# Nanobody mutations against a Chitinophagaceae HPF/RaiA protein

The target was a ribosome-associated protein of the HPF/RaiA family from Chitinophagaceae, possibly a single domain of it. The site lay mostly on its beta strands, where charged side chains mixed with histidines and a tryptophan, and extended to a nearby loop.

Target sequence: MNIEFQTPYKKVPEKLISLIRNEILEFSHLNKKISKAEVHMREDKDVIMGENIICDIWLTAHGDNIHIHSRAENFELSAKEAIKDLRKKVRQLLKKQSEKISA

Starting nanobody (VHH): QVQLVESGGGMVQPGGSLRLSCAASGFTFSSSLMSWVRRAPGKGPEWVSTITAFYNLTSYADSVKGRFTISRDNAKNTLYLQMNSLKPEDTALYYCARDLYGYGGTSLSHWGQGTQVTVSS

This is the structural model for those sequences.
């Protein structure tokens, strides 16, 4: 599985990148058709206070492109919200595929 | 300075096709997430599609899924939107956008001037 990270220079701790990588790899283990992912983290410089940190996760699962977009007050929170939402969407996708096979 | 110049708009009948282009300069296009956003008459901006920098992973608004195809050519610093099976509801000013800040709104400082698409009989 190929995972690419695009993050602002020296603003995202390596421990957080490893956390995100391991969470995505865990989904790939549970769903063998996840093949590529990109993680983009950045500051929205037009927002001075509040939710100015953006985390986007893109991945391919079962031939479908899945996109998660989250905003939070810092990099850790934005990543955690994105992982939470990703987990929900992957679970929904697996449920739909199980229903098709059972039919 | 960052520049985004959209082109390829025009008038077309329902069911027709258009291919939009966006020439980018002043930033590293090949490592940038790129989006198309549109603004219909009397409405706010609406996200249309996004493509990622490294693996060309894509997403689309439900209203255009299956009809529109986003692509990019990093060698030419150019973003594309192939629009097929056009409907009158697709009539809008189409903008090329660098980075996506939100699906309900985007910063205008990251948009081009737009190219008009008009779908009518």

Numbering is sequential along each chain and follows no antibody scheme. All structures and binding outcomes here were predicted by computer, and none was measured.

Initially, the binder's CDR2 made most of the contacts, around target E38 and W58, while CDR3 reached target R42, D44, H67 and H69. A script made each mutant from the template, meaning the best design up to that point.

## Y55->Q

The predicted effect of Y55->Q in CDR2 was negative, and the starting design stayed the template. The tyrosine had rested against target N2, E4, K36, A37 and E38, with a backbone hydrogen bond to E38. The glutamine mutant could not be placed reliably, suggesting that this version of the loop depended on the broad ring.

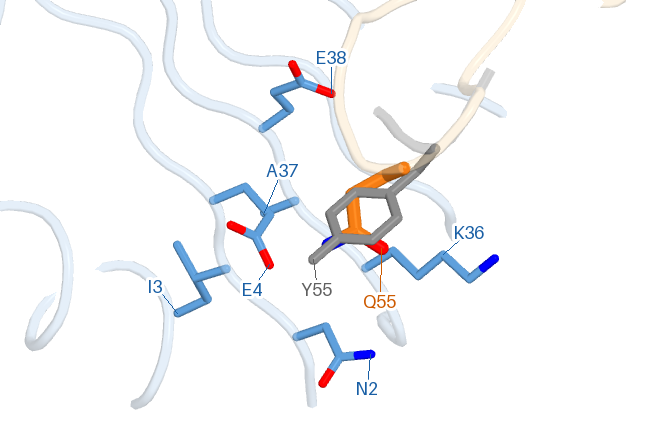
Y55->Q is shown with the old side chain in gray, the new one in orange, and target N2, E4, K36, A37 and E38 in blue. The close-ups each come from a single predicted structure, whose polar contacts are dashed; a bond that most other predictions lack is treated as absent in the text.

## Y55->K

Y55->K had a strongly negative predicted effect and was dropped. No dependable binding mode emerged. Lysine might have paired with target E4 or E38, but it lacked the ring's flat surface and may have been repelled by target K36.

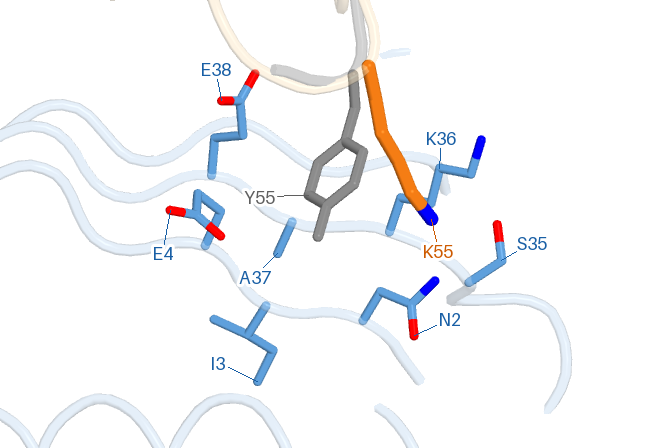
Y55->K is overlaid on the template's pose beside target N2, E4, K36 and E38.

## A53->P

For A53->P in CDR2 the predicted effect was positive, and this mutant became the template. Alanine had only grazed target Q6 and E38, whereas proline sat against target H40. Binder L57 also traded contact with target L59 for E38. Proline restricts the backbone, so it may have steadied the loop as well as adding packing.

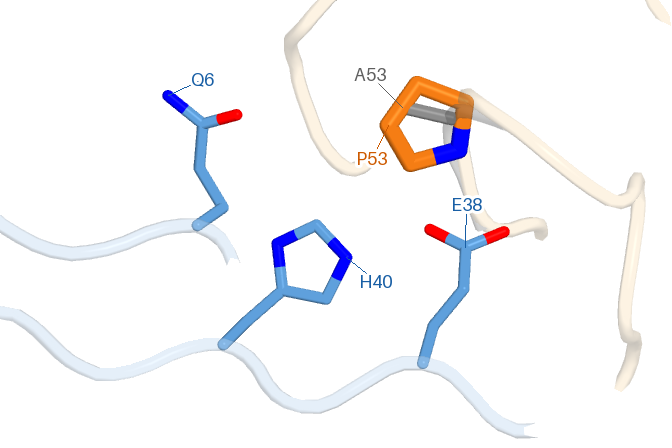
A53->P is shown with target Q6, E38 and H40.

## T106->S

T106->S in CDR3 was predicted to be about neutral and was not kept. Threonine had no consistent contact with the target, and serine merely brushed target D46. The lost methyl group apparently mattered little at the rim of the site.

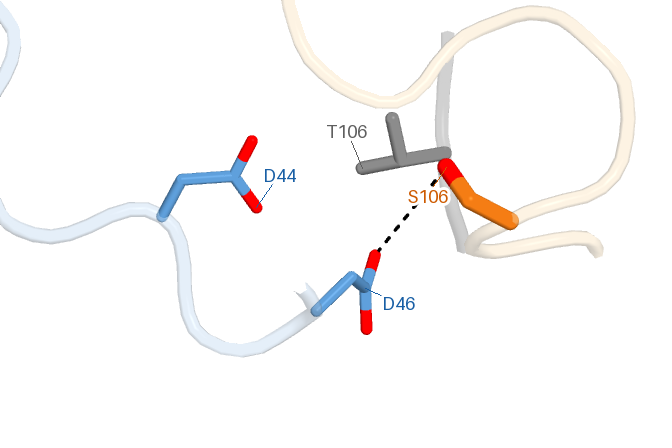
T106->S is shown with target D44 and D46.

## Y55->T and L57->Q

Together, Y55->T and L57->Q had a large negative predicted effect, leaving the template unchanged. Binder Y55 had covered the patch around target E4 and E38, and L57 had lain against target K36, A37, E38 and W58. The mutant's placement was uncertain. Both mutations removed nonpolar surface from CDR2, but their shares of the loss could not be separated.

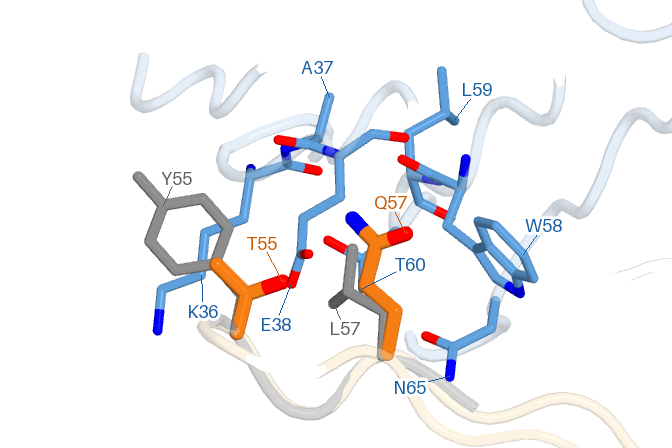
Y55->T and L57->Q are overlaid on the template's pose near target K36, A37, E38 and W58.

## P53->N

The predicted effect of P53->N was strongly negative, so proline stayed. It had packed against target H40, and with asparagine no reliable complex was obtained. A flexible, polar residue probably supplied neither the compact contact nor the backbone restraint.

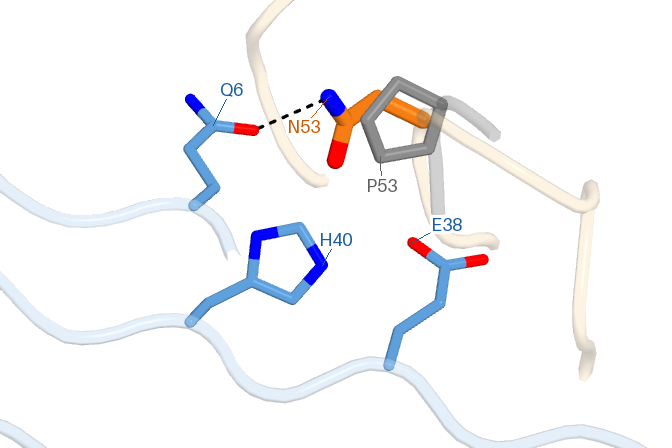
P53->N is shown with target Q6, E38 and H40.

## L33->W

In CDR1, L33->W gave a negative predicted effect and was discarded. Tryptophan kept leucine's contacts with target H40 and W58 and also reached Q6. However, binder P53 lost target H40, binder L57 lost target E38, and binder Y101 lost its backbone hydrogen bond to target R71. The bulky indole may have crowded its neighbours out of position.

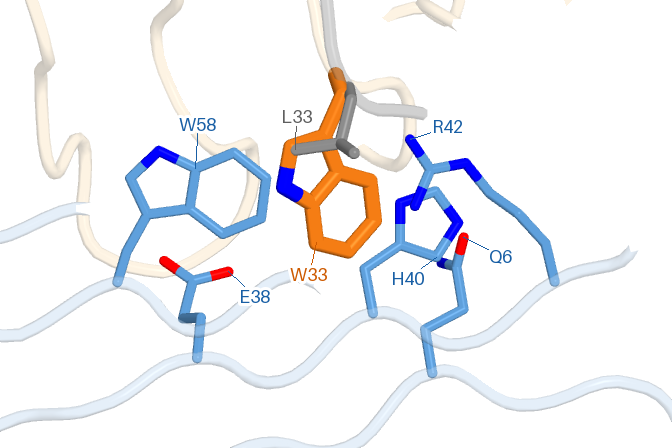
L33->W is shown with target Q6, E38, H40, R42 and W58.

## Y55->Q and N56->Y

Combining Y55->Q with N56->Y had a positive predicted effect, and both entered the template. Where tyrosine had mainly packed, Q55 hydrogen-bonded to the backbone of target N2 and A37, while retaining contact with E4 and K36 and the backbone bond to E38. An amide can both donate and accept hydrogen bonds, which suits exposed strand backbone. Binder position 56 only skimmed target E38 before and after, and binder L57 lost its contact there.

Y55->Q alone had been unfavourable in the starting design, so binder P53, Y56 or both probably helped position the glutamine.

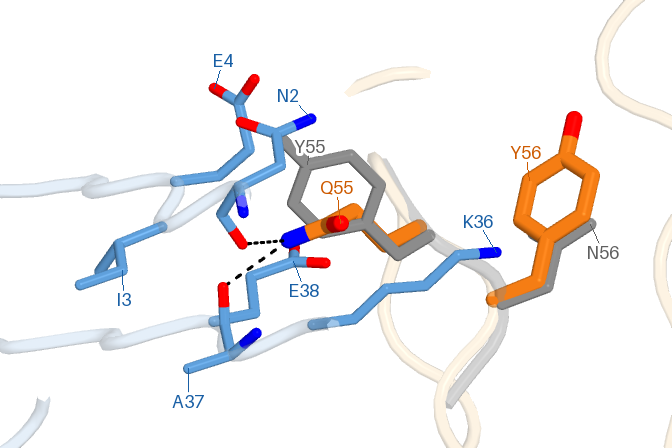
Y55->Q and N56->Y are shown with target N2, E4, K36, A37 and E38.

## L57->I and Y101->N

The predicted effect of L57->I with Y101->N was strongly negative, and neither was kept. Isoleucine preserved leucine's contacts with target K36, A37 and W58 and added N65. In CDR3, asparagine formed a hydrogen bond to target D46 but gave up tyrosine's packing against D44 and I54 and its backbone bond to R71. Binder S59 also parted from target H67. The missing ring seemed the likelier cause, though neither mutation was tested alone.

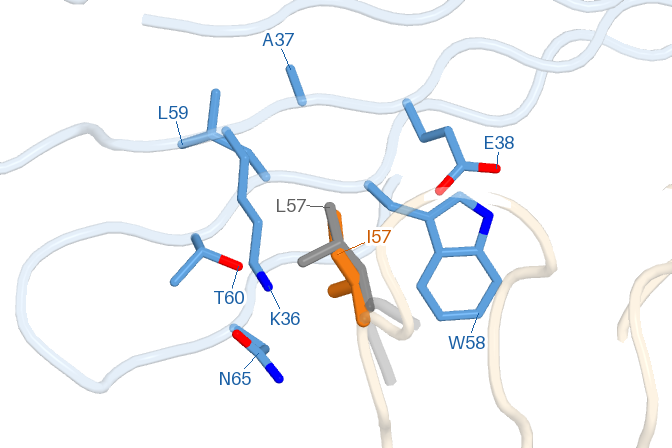
L57->I is shown with target K36, A37, W58 and N65.

## P53->E and T58->F

P53->E plus T58->F produced a large negative predicted effect, and the template stood. Proline had contacted target H40, while binder T58 had hydrogen-bonded to target N65 through both backbone and side chain. The mutant had no trustworthy placement. Glutamate may have been repelled by target E38, and phenylalanine lacked threonine's hydroxyl, so either could have contributed.

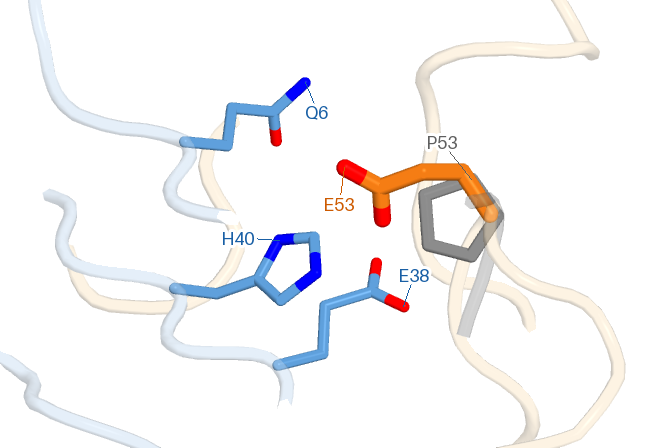
P53->E is overlaid on the template's pose beside target Q6, E38 and H40.

## Q55->Y and L100->D

For Q55->Y with L100->D, the predicted effect was negative and the pair was dropped. Tyrosine resumed its earlier packing at the cost of glutamine's bonds to the backbone of target N2 and A37, and binder L57 shifted from target K36 to L59. In CDR3, D100 kept leucine's backbone bond to target R42. The visible changes centred on CDR2, although the added charge may also have mattered.

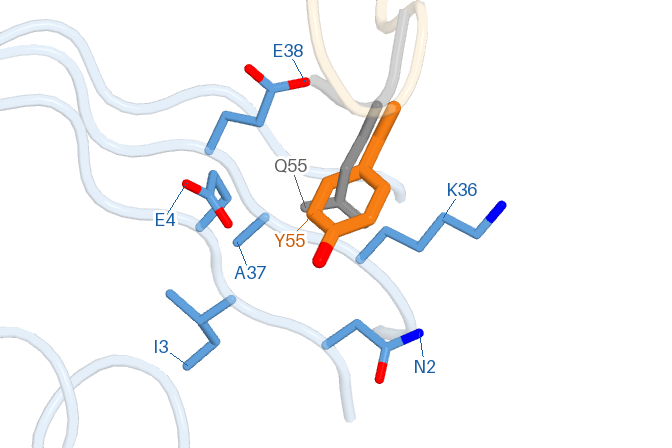
Q55->Y is shown with target N2, E4, K36, A37 and E38.

## L57->R and G102->L

A strongly negative predicted effect followed L57->R with G102->L, so the template was retained. Binder L57 had nestled against target K36, A37 and W58, and G102 had lightly touched target H69. No convincing complex was modelled for the mutant. Arginine would have put positive charge beside target K36, while replacing glycine may have distorted CDR3.

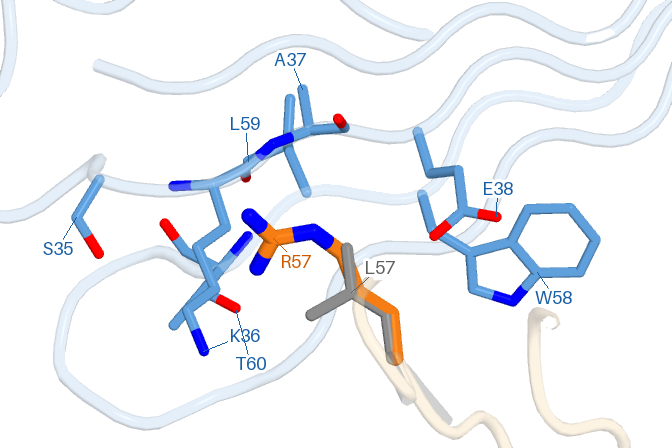
L57->R is overlaid on the template's pose near target K36, A37, E38 and W58.

## T106->S in the Q55/Y56 background

On the newer template, the predicted effect of T106->S was again roughly neutral, and threonine stayed. Neither residue held a steady contact with the target. Binder L100 exchanged its backbone bond to target R42 for packing against target W58, and binder Y101 lost target D44 and I54, hinting that CDR3 could settle in more than one way.

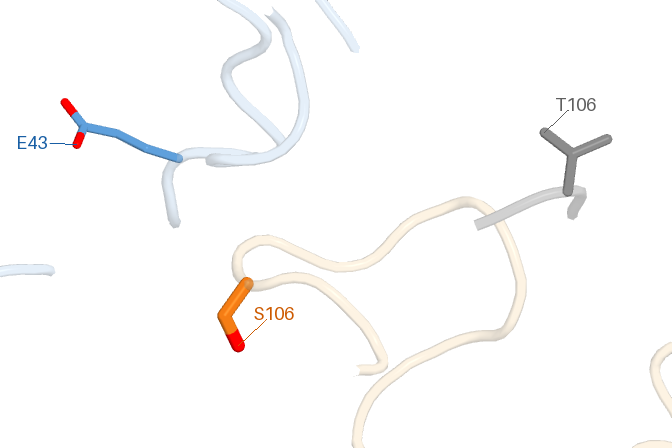
T106->S is shown with target E43, with the template laid onto the mutant's pose.

## L108->S

L108->S in CDR3 had a positive predicted effect and was carried forward. Neither leucine nor serine consistently touched the target, and binder Y101 lost its backbone bond to target R71, so the contacts did not explain the gain. An indirect effect on the loop's shape was one possibility.

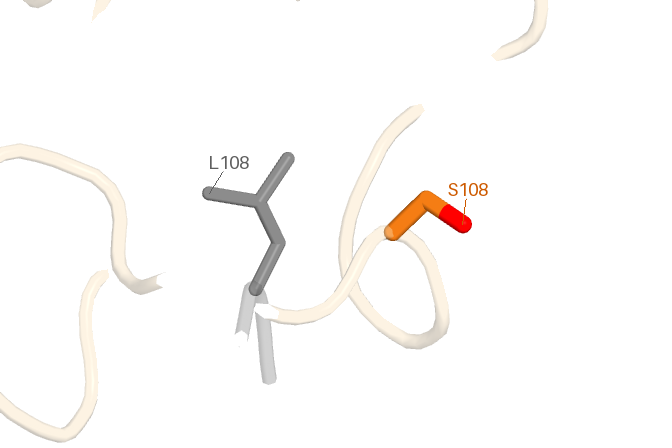
L108->S is shown with the template laid onto the mutant's pose and no target residue near enough to draw.

## F54->L

With F54->L in CDR2, the predicted effect was strongly negative, and phenylalanine was retained. Leucine still met target E4 and E38 and kept the backbone bond to E38, but no longer reached Q6 or H40. Binder S59 also lost its hydrogen bonds to target W58 and H67, and binder Y103 lost contact with that histidine. The wide aromatic ring probably helped seat the binder across the strands.

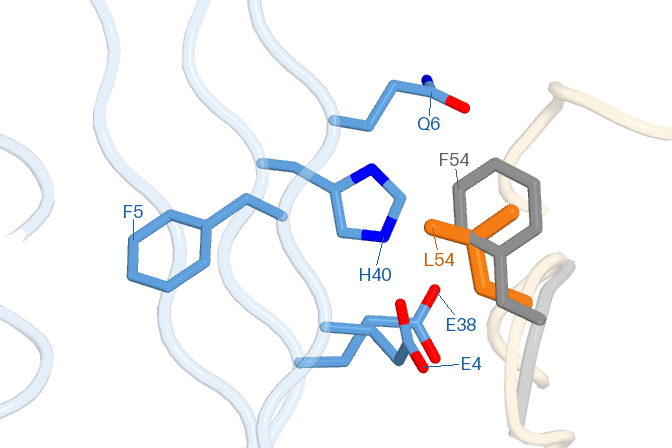
F54->L is shown with target E4, Q6, E38 and H40.

## P53->Q

P53->Q had a large negative predicted effect and was rejected. Proline had leaned on target H40, whereas the glutamine mutant could not be positioned with confidence. As with asparagine, this suggested that a flexible polar residue was a poor fit for this part of CDR2.

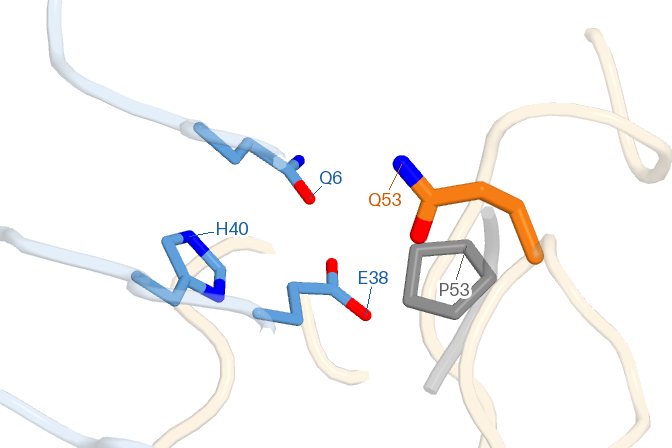
P53->Q is shown with target Q6, E38 and H40.

## L100->Y and Y103->K

The CDR3 pair L100->Y and Y103->K was strongly negative in its predicted effect and was not adopted. Binder Y103 had lain against target H67 and H69, but lysine made no lasting contact. Y100 took over those histidines and gave up the backbone bond to target R42, which instead formed a salt bridge with binder D99. Binder Q55 also stopped packing against target N2. The rearranged contacts apparently could not replace the originals, though neither mutation could be singled out.

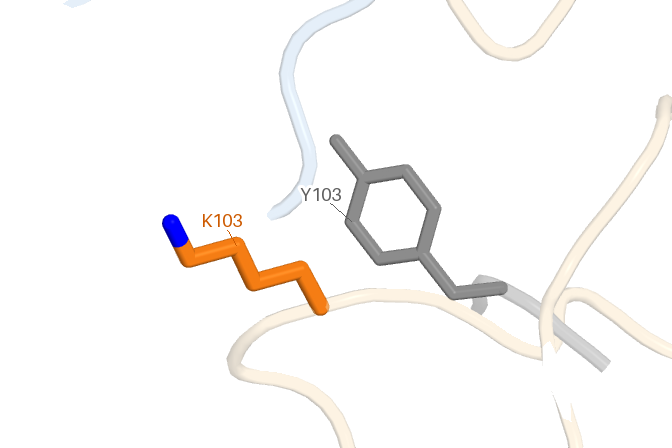
Y103->K is shown with the template laid onto the mutant's pose and no target residue near enough to draw.

## Q55->Y

On its own, Q55->Y had a strongly negative predicted effect, so glutamine remained. Tyrosine covered the same patch and kept the backbone bond to target E38, but lost glutamine's hydrogen bonds to target N2 and A37. Binder S31 also lost its backbone bond to target Q6, and binder F54 lost target H40. This mutant isolated the value of Q55 in this background, where directed hydrogen bonds seemed to count for more than broad packing.

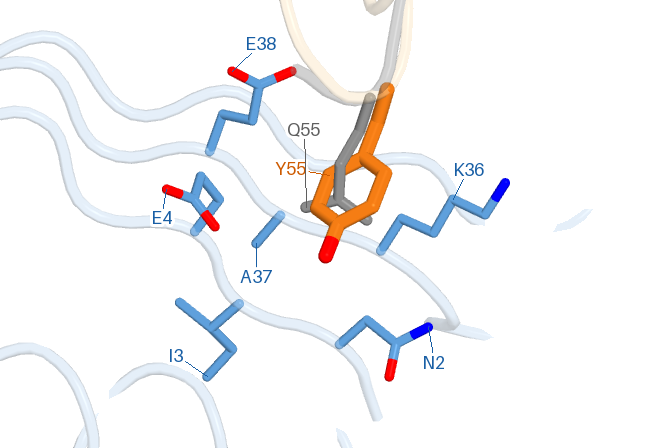
Q55->Y is shown beside target N2, I3, E4, K36, A37 and E38.

## The design with A53->P, Y55->Q, N56->Y and L108->S

The best design carried these four mutations. Their combined predicted effect relative to the start was strongly positive, and the interface was modelled with confidence.

Final sequence: QVQLVESGGGMVQPGGSLRLSCAASGFTFSSSLMSWVRRAPGKGPEWVSTITPFQYLTSYADSVKGRFTISRDNAKNTLYLQMNSLKPEDTALYYCARDLYGYGGTSSSHWGQGTQVTVSS

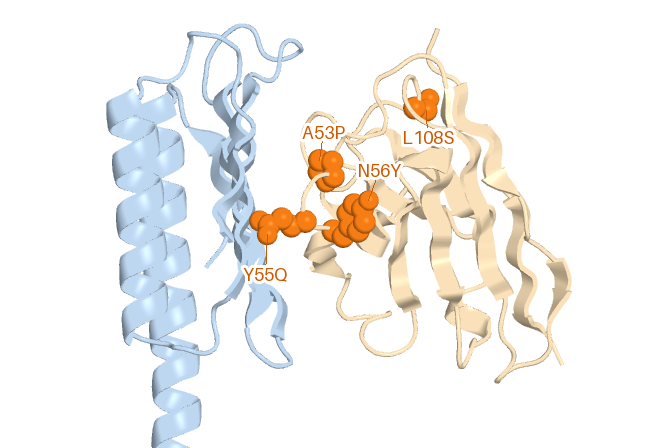
The whole final complex is shown with the target in pale blue, the binder in pale orange and the side chains that differ from the start as orange spheres.

## What the predictions favoured

The predictions favoured an interface carried by CDR2. It worked best with proline at binder position 53 against target H40, and an aromatic ring at 54 spanning target E4, Q6, E38 and H40. At binder position 55, glutamine bonded to the backbone of target N2 and A37 was preferred once P53 and Y56 were present, although tyrosine did better in the starting loop.

Around this core, binder L33, T50, T52 and L57 surrounded target W58, while the small hydroxyl residues T52, T58 and S59 hydrogen-bonded to target E38, N65 and H67, respectively. In CDR3, the favoured design kept Y101 on target D44 and I54, and Y103 on target H67 and H69. Support for a nonpolar residue at binder position 57, threonine at 58 and these two rings came only from paired mutations, and positions 50, 52 and 59 were never varied. Away from the interface, serine was preferred to leucine at 108.

The predictions argued against flexible polar residues at binder position 53, leucine in place of the ring at 54, lysine at 55 and a bulky tryptophan at 33. They also suggested retesting a rejected mutation after its loop has changed, since the preferred side chain at 55 depended on the rest of the binder.